The target is a Halobacterial output domain-containing protein from Halobacteriales, possibly just one domain of it.

Target sequence: MYEYELDDDEPPSEGIPMVVAAVEDCSLTEMTQLGKRIDPDALNRLLEEAPDDEMRVRFRYSGYGVSVTCDEVRVDEAPADFP

The binder is an antibody Fv. Starting sequences: VH: QVQLKESGPGLVQPSQTLSLTCTVSGFSLTDGGVNWVRQATGRGLEWMGGVRAKGRIKYNSALKSRLTITRDTSKSQVFLKMHSLQSEDTATYYCARIPKEIIPTITGMDAWGQGTTVTVSS VL: DIQMTQSPASLSASLGETVTIECRASEDISGYLAWYQQKPGKSPQLLIYNANSLYTGVPSRFSGSGSGTQYSLKINSLQSEDVASYFCQHNDRYPWTFGGGTKLELK

Predicted complex (target, then binder):
Amino acid sequence: MYEYELDDDEPPSEGIPMVVAAVEDCSLTEMTQLGKRIDPDALNRLLEEAPDDEMRVRFRYSGYGVSVTCDEVRVDEAPADFP
Amino acid sequence: QVQLKESGPGLVQPSQTLSLTCTVSGFSLTDGGVNWVRQATGRGLEWMGGVRAKGRIKYNSALKSRLTITRDTSKSQVFLKMHSLQSEDTATYYCARIPKEIIPTITGMDAWGQGTTVTVSS
Amino acid sequence: DIQMTQSPASLSASLGETVTIECRASEDISGYLAWYQQKPGKSPQLLIYNANSLYTGVPSRFSGSGSGTQYSLKINSLQSEDVASYFCQHNDRYPWTFGGGTKLELK
């Protein structure tokens, strides 16, 4: 498992592909677009508007389990219970 | 060598403000989060809040109305202020680190101070 | 808030026995769970992180397991230095909460 703390001005949708690419040791241009898995603008709005630390969104992306809040991205080997 | 040390008053009166300092060494506050955890004698542990490596402050909602956490990265210090003390606030107060950016990431508090005991008595 | 329930609250065992401490979360915490050991008069020390990862320097007789809402700490071949209180803690979302603790004593 790898956890990346987001910068204050860094949208979660931009952090997710960057973290997964780093874990896979590949370039961003080789990555599946995040928008094919989840709406990045909707994700950002949902996390921005959520009360402090009450929301965590989980989904599968690029063969990994991704778990994201307004503060951080976590990347795990994809467990069977990630959608 | 990662070390954390809590300091502050041992005895305070009800309704007063508690001020504690966590002084760290062996790591930069920009490379690890520092959290405050307290323990009443013979009781469980309560996470109070903390500051993340990038400076975000998080609070336990049960304490947020009277708790302020700040840091001074140049002094390697994290501060805790808690207003309106009551006898239930008597506890040992710890500061503890969560390390940043290790693969695999350690999501537990891997270094703890020795603790400082605070007694609230009328 | 996620409530963490530990069982048993206290436990007596003999040297060389295997003991298991249970921890239940009120909601799914996806394996974001740590175990701590606290010897009398000392600060807590990290044993296990991410449910089943052994922290550096911790003896291999300690192991963690579980997923979802149910987690366990197992101590094989109990030794006298294992007399302590044990706490689980989740870090899935804020606030982080601890279990009530398990006090382990020798028979």

The site takes in the target's N-terminal stretch from M1 to D8, the segments D53 to R58 and C70 to D76, and D81 and F82 at the C-terminus. Binder residues are labelled heavy or light and numbered sequentially along each chain; unlabelled residues are the target's. All structures and outcomes here are computed, not measured, and real binding may differ.

Each variant is compared with the template, the best design so far.

## Variant 1

What does heavy R56Q + I103P do to affinity for the target? Prediction: reduces it.

Heavy R56, in CDR-H2, forms salt bridges with D8 and D71 and hydrogen bonds to the backbone of L6 and D7. Glutamine reaches both aspartates, but only with neutral hydrogen bonds. Proline at heavy 103 still rests on Y2, so the lost charge is the likelier cause.

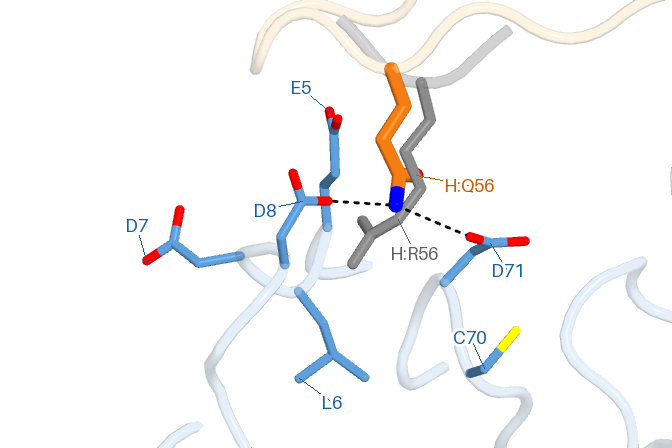
Heavy R56Q near target L6, D7, D8 and D71, with the old side chain gray, the new one orange and target residues blue. In every panel, a dashed line is a polar contact in that particular model; the description keeps to bonds found in a majority of the models.

## Variant 2

Had the binder carried heavy R56L, would it hold the target more firmly? Prediction: no, less firmly.

Leucine keeps the packing against D71 but can form neither salt bridges nor side-chain hydrogen bonds. This lone edit suggests that filling the space is not enough in such an acidic spot.

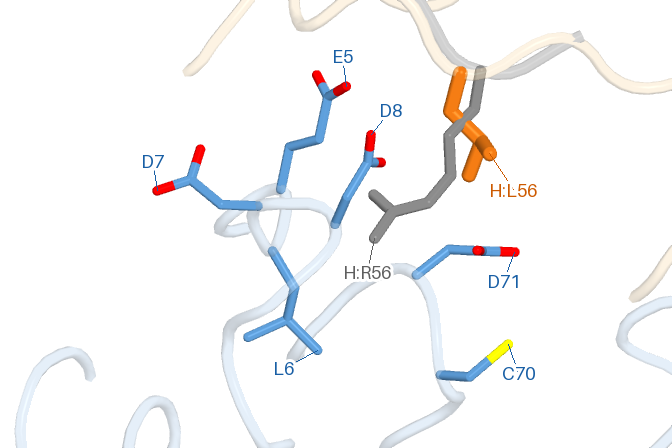
Heavy R56L near target L6, D7, D8 and D71.

## Variant 3

Is binding stronger or weaker with heavy T105E + light N91D? Prediction: much weaker.

Heavy T105, in CDR-H3, lies along M1, Y2 and E3 and hydrogen bonds to that stretch's backbone, while the backbone of light N91 bonds to R74. The variant has no reliable docked structure. A glutamate beside E3 may be repelled, but either edit could be responsible.

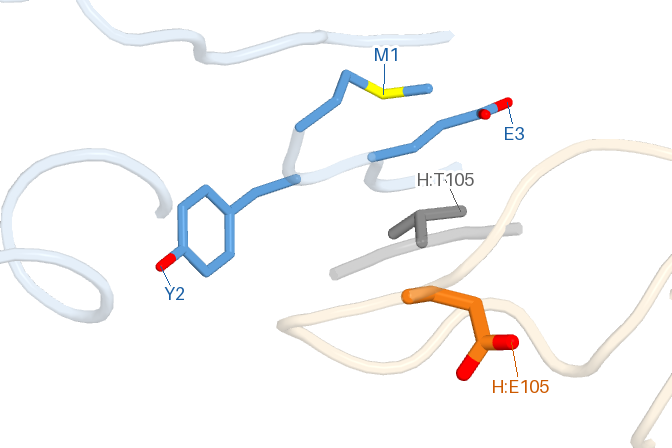
Heavy T105E with target M1, Y2 and E3.

## Variant 4

How does heavy K58N + I106G + light D92Y affect affinity? Prediction: reduces it sharply.

In the template, heavy K58 pairs with D53 and D71, and light D92 with the target's R56 and R58. The edits remove both charges, and glycine at heavy 106, which has no steady contact, may loosen CDR-H3. The complex cannot be modelled with confidence, leaving the cause open.

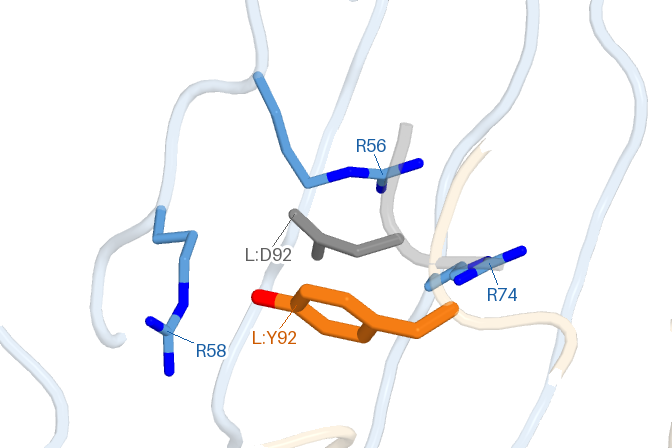
Light D92Y with target R56, R58 and R74.

## Variant 5

Would light S30F give a firmer hold? Prediction: yes, firmer.

Serine in CDR-L1 offers one hydrogen bond to the target's R58. Phenylalanine instead lies against R58, D81 and F82. The broad ring probably covers enough surface to outweigh that bond and a few contacts lost elsewhere. This variant becomes the template.

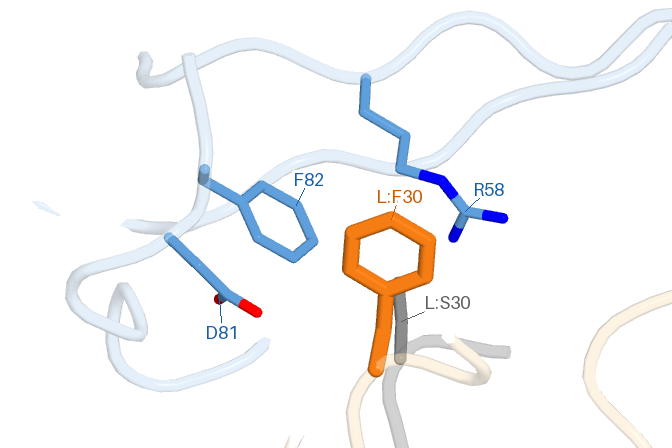
Light S30F with target R58, D81 and F82.

## Variant 6

Which word fits binding with heavy R52H + light D92Q, stronger or weaker? Prediction: weaker, by a wide margin.

Heavy R52 bridges to E3, E5 and E72, whereas the shorter, mostly neutral histidine reaches only E5. Light Q92 keeps a backbone hydrogen bond to the target's R56 but gives up the salt bridge to R58. Lost charge pairing is a plausible explanation, though neither edit is isolated.

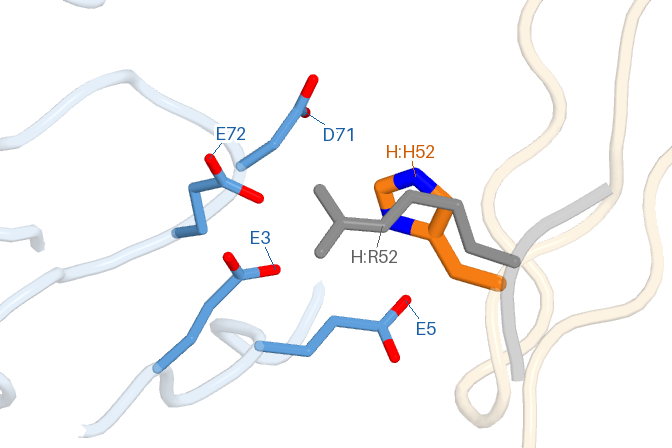
Heavy R52H near target E3, E5, D71 and E72.

## Variant 7

What happens to affinity with heavy R52K + E101F? Prediction: little changes.

Lysine trades the bridges to E3 and E5 for one to D71 and keeps E72, so a positive charge still sits among the acids. Heavy F101 loses the glutamate's contacts with Y2, Y4 and E5, at no evident net cost. The template stays.

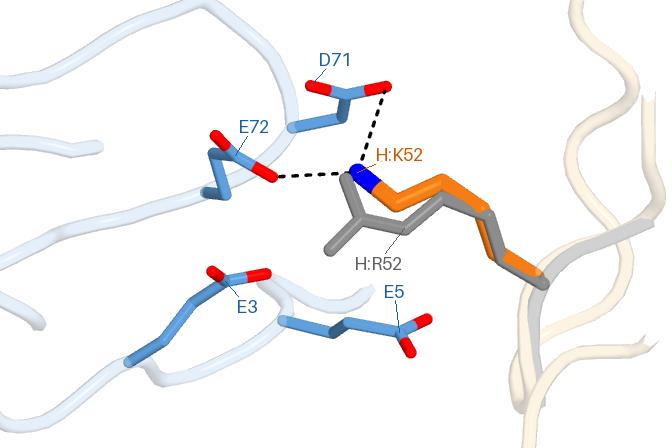
Heavy R52K near target E3, E5, D71 and E72.

## Variant 8

Would the binder grip more firmly with heavy K54Y? Prediction: no, less firmly.

Heavy K54 forms a salt bridge with D7, and its side chain bonds to the backbone of E5. Tyrosine loses both while adding packing on L6, and heavy R52 and R56 lose their bridges to E5. Charge appears more useful here than an aromatic ring.

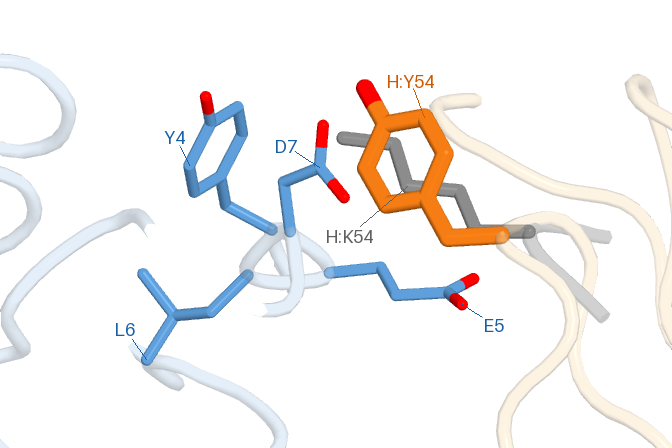
Heavy K54Y near target Y4, E5, L6 and D7.

## Variant 9

Does heavy G55R + light F30D make binding stronger or weaker? Prediction: far weaker.

Heavy R55 gains a salt bridge to D8 where glycine merely brushed E5. Light D30, however, gives up the ring's packing on R58, D81 and F82 and brings a negative charge near D76. That probably outweighs the new bridge, although replacing glycine could also strain CDR-H2.

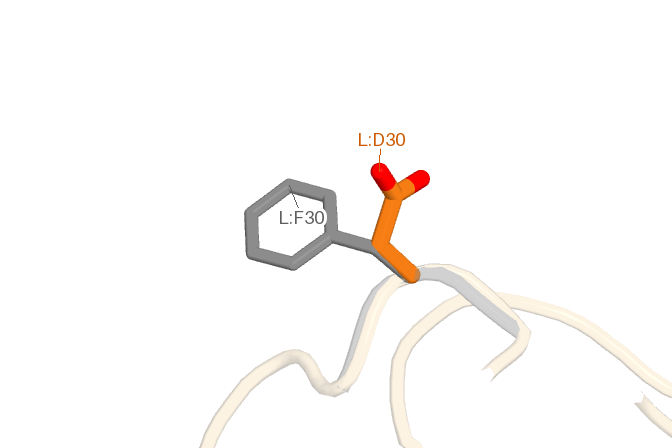
Light F30D, with the old binder laid onto the new pose and no target residue close enough to be drawn.

## Variant 10

What does light R93Q + Y94R do to affinity? Prediction: raises it.

In CDR-L3, light R93 sits close to the target's R58, and glutamine removes that likely repulsion. Light Y94 only grazes E54, while arginine adds packing, a salt bridge and a backbone hydrogen bond there. Heavy K58 also gains a bridge to E54. Moving the positive charge one position seems to match the target better, and both edits enter the template.

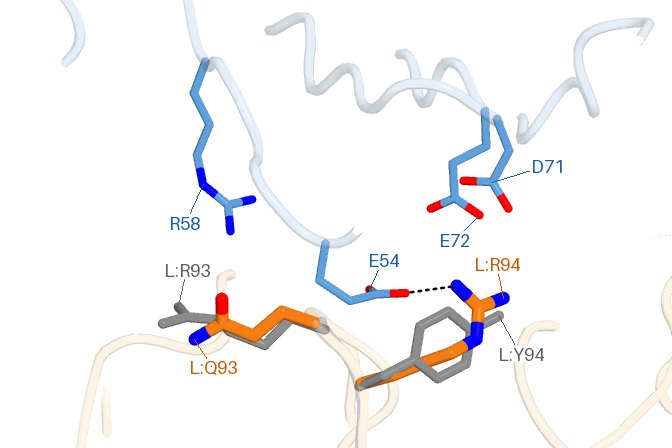
Light R93Q + Y94R near target E54, R58, D71 and E72.

## Variant 11

Had the template included heavy R56N + light R94T, would it hold more firmly? Prediction: no, much less firmly.

Heavy N56 hydrogen bonds to E5 and the L6 backbone but loses the bridge to D8. Light T94 keeps just a hydrogen bond to E54. Short neutral side chains seem poor substitutes for arginine against these acids, consistent with the earlier edits at heavy 56.

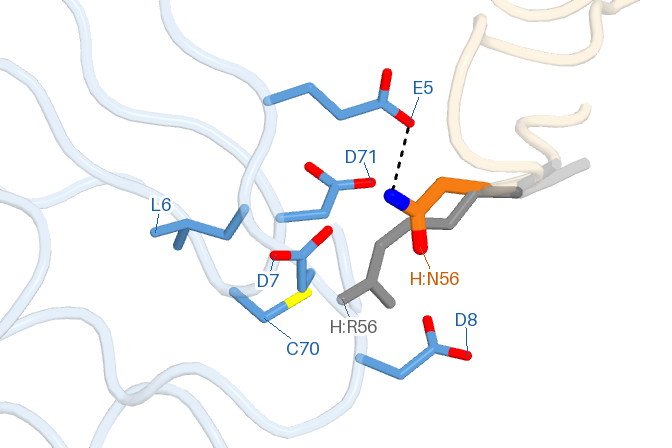
Heavy R56N near target E5, L6, D8 and D71.

## Variant 12

Is binding stronger or weaker with heavy R52K alone? Prediction: neither; about equal.

Arginine now bridges to E3, E5, D71 and E72, and lysine retains the last two. Heavy R56 picks up D71 and light R94 picks up E72, perhaps compensating. Either long, positive side chain appears to serve, and the template keeps arginine.

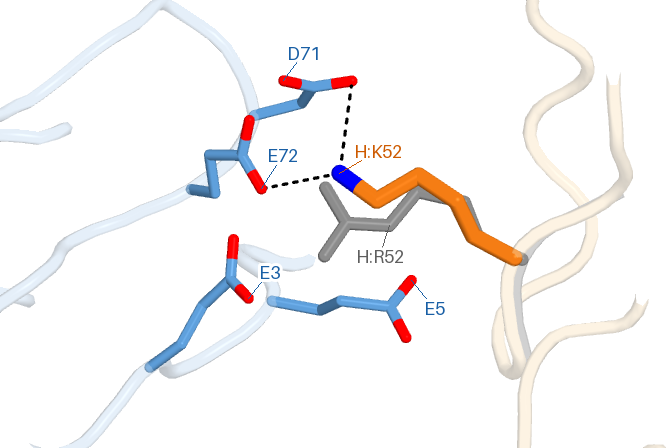
Heavy R52K beside target E3, E5, D71 and E72.

## Variant 13

How does light D92Y alone affect affinity? Prediction: leaves it about the same.

Aspartate's salt bridges to the target's R56 and R58 give way to packing on R56 and backbone hydrogen bonds to R56 and R74. The exchange looks even, so the template is unchanged. It also suggests that the heavy edits mattered in variant 4, although that was built on a different template.

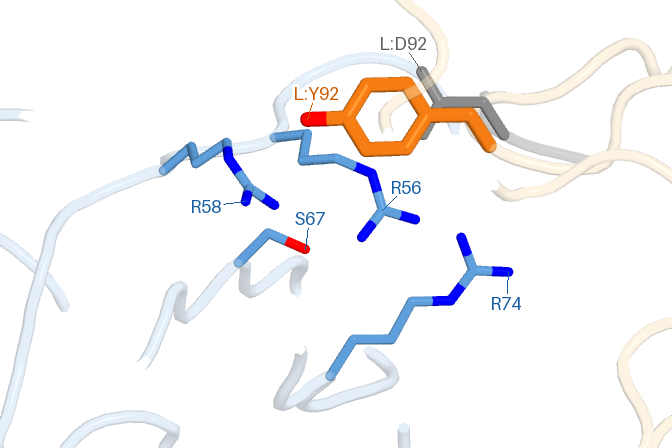
Light D92Y near target R56, R58, S67 and R74.

## Variant 14

Would light D28H + Y32A hold the target more firmly? Prediction: yes, more firmly.

Light D28 has no steady contact, while histidine packs and hydrogen bonds with D81, which light F30 now touches again. Alanine surrenders light Y32's packing on M1, R74 and D76 and its hydrogen bond to D76. The gain may come from the better fit at D81; the contacts do not show whether alanine helps. Both edits join the template.

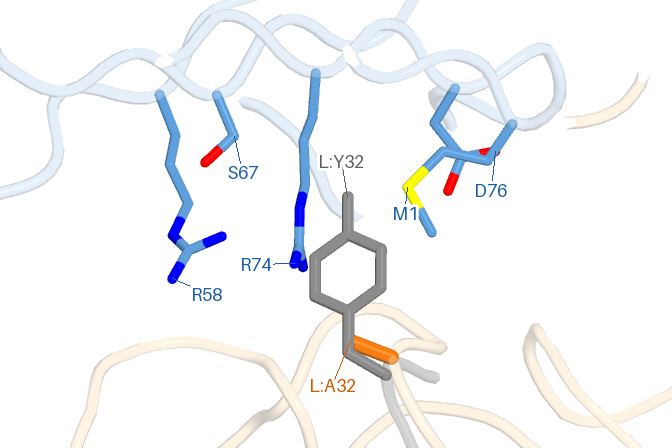
Light Y32A near target M1, R74 and D76.

## Variant 15

Which describes binding with heavy G33A + K100N + T107I, stronger or weaker? Prediction: stronger.

Heavy T107 only skims M1 and E3, whereas the bulkier, nonpolar isoleucine nestles against M1, E3 and R74. Heavy A33 makes no steady contact, and heavy N100 just brushes E5. The added packing is the most visible explanation, but the credit cannot be separated. All three edits are carried forward.

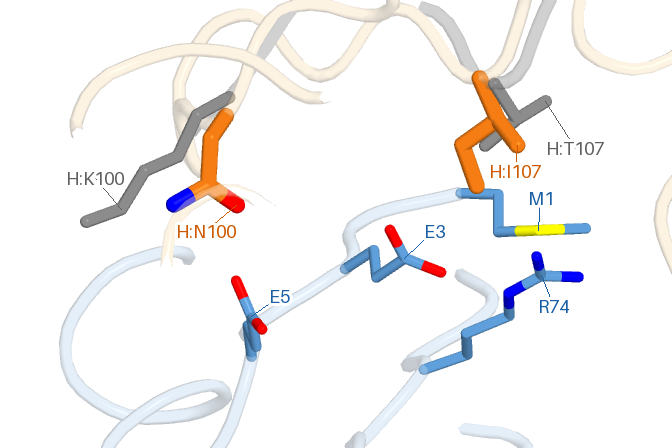
Heavy K100N + T107I near target M1, E3, E5 and R74.

## Variant 16

What does light H28D + F30E do to affinity? Prediction: reduces it greatly.

Light E30 forms a salt bridge with the target's R58 and still touches F82, but both edited positions lose D81. Heavy I107 also loses contact with E3 and R74. Two added negative charges probably suit the acidic C-terminus poorly, even with an arginine to pair with.

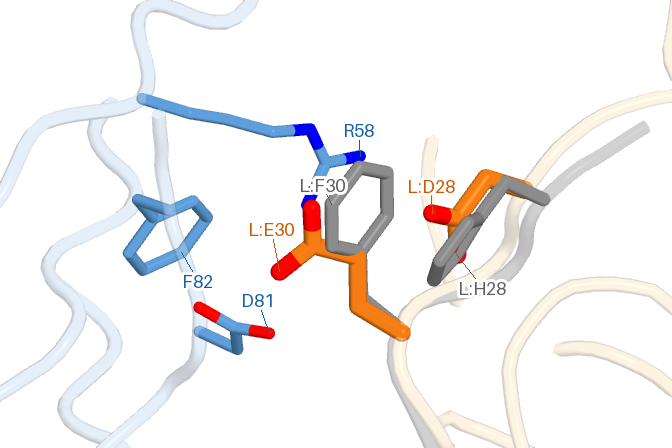
Light H28D + F30E near target R58, D81 and F82.

## What the target wants

The best design is variant 15, with heavy G33A + K100N + T107I and light D28H + S30F + Y32A + R93Q + Y94R. It is predicted to bind far better than the start, through a confidently modelled interface.

Final sequences: VH: QVQLKESGPGLVQPSQTLSLTCTVSGFSLTDGAVNWVRQATGRGLEWMGGVRAKGRIKYNSALKSRLTITRDTSKSQVFLKMHSLQSEDTATYYCARIPNEIIPTIIGMDAWGQGTTVTVSS VL: DIQMTQSPASLSASLGETVTIECRASEHIFGALAWYQQKPGKSPQLLIYNANSLYTGVPSRFSGSGSGTQYSLKINSLQSEDVASYFCQHNDQRPWTFGGGTKLELK

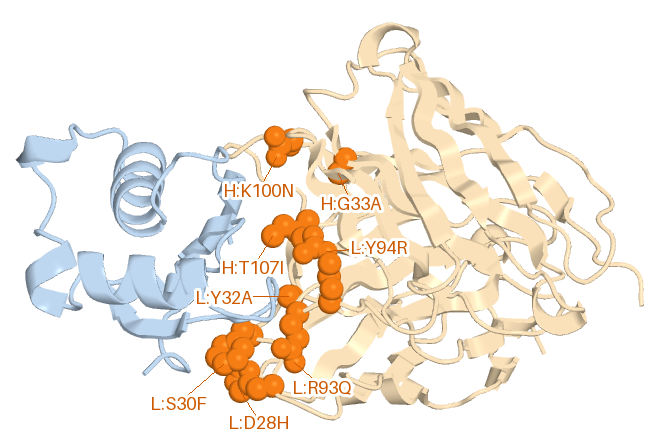
The final complex, with the target pale blue, the binder pale orange and the side chains that differ from the start as orange spheres.

The predictions favor long, positive side chains against the target's acids. Heavy R52, K54, R56 and K58 together engage E3, E5, D7, D8, D53, E54, D71 and E72, and light R94 adds bridges to E54 and E72. Lysine can stand in at heavy 52.

Elsewhere they favor close packing: heavy I102, I103, T105 and I107 along the target's first four residues, and an aromatic ring at light 30 against R58, D81 and F82. The best design also has histidine at light 28 facing D81 and a neutral residue at light 93. Light 92 accepts aspartate or tyrosine, and the tyrosine at light 32 appears dispensable.

They argue against removing the positive charges of CDR-H2, most clearly at heavy 54 and 56. With less certainty, since these edits came in combinations, they also disfavor acids at light 28, light 30 and heavy 105, where the target has negative charges of its own nearby.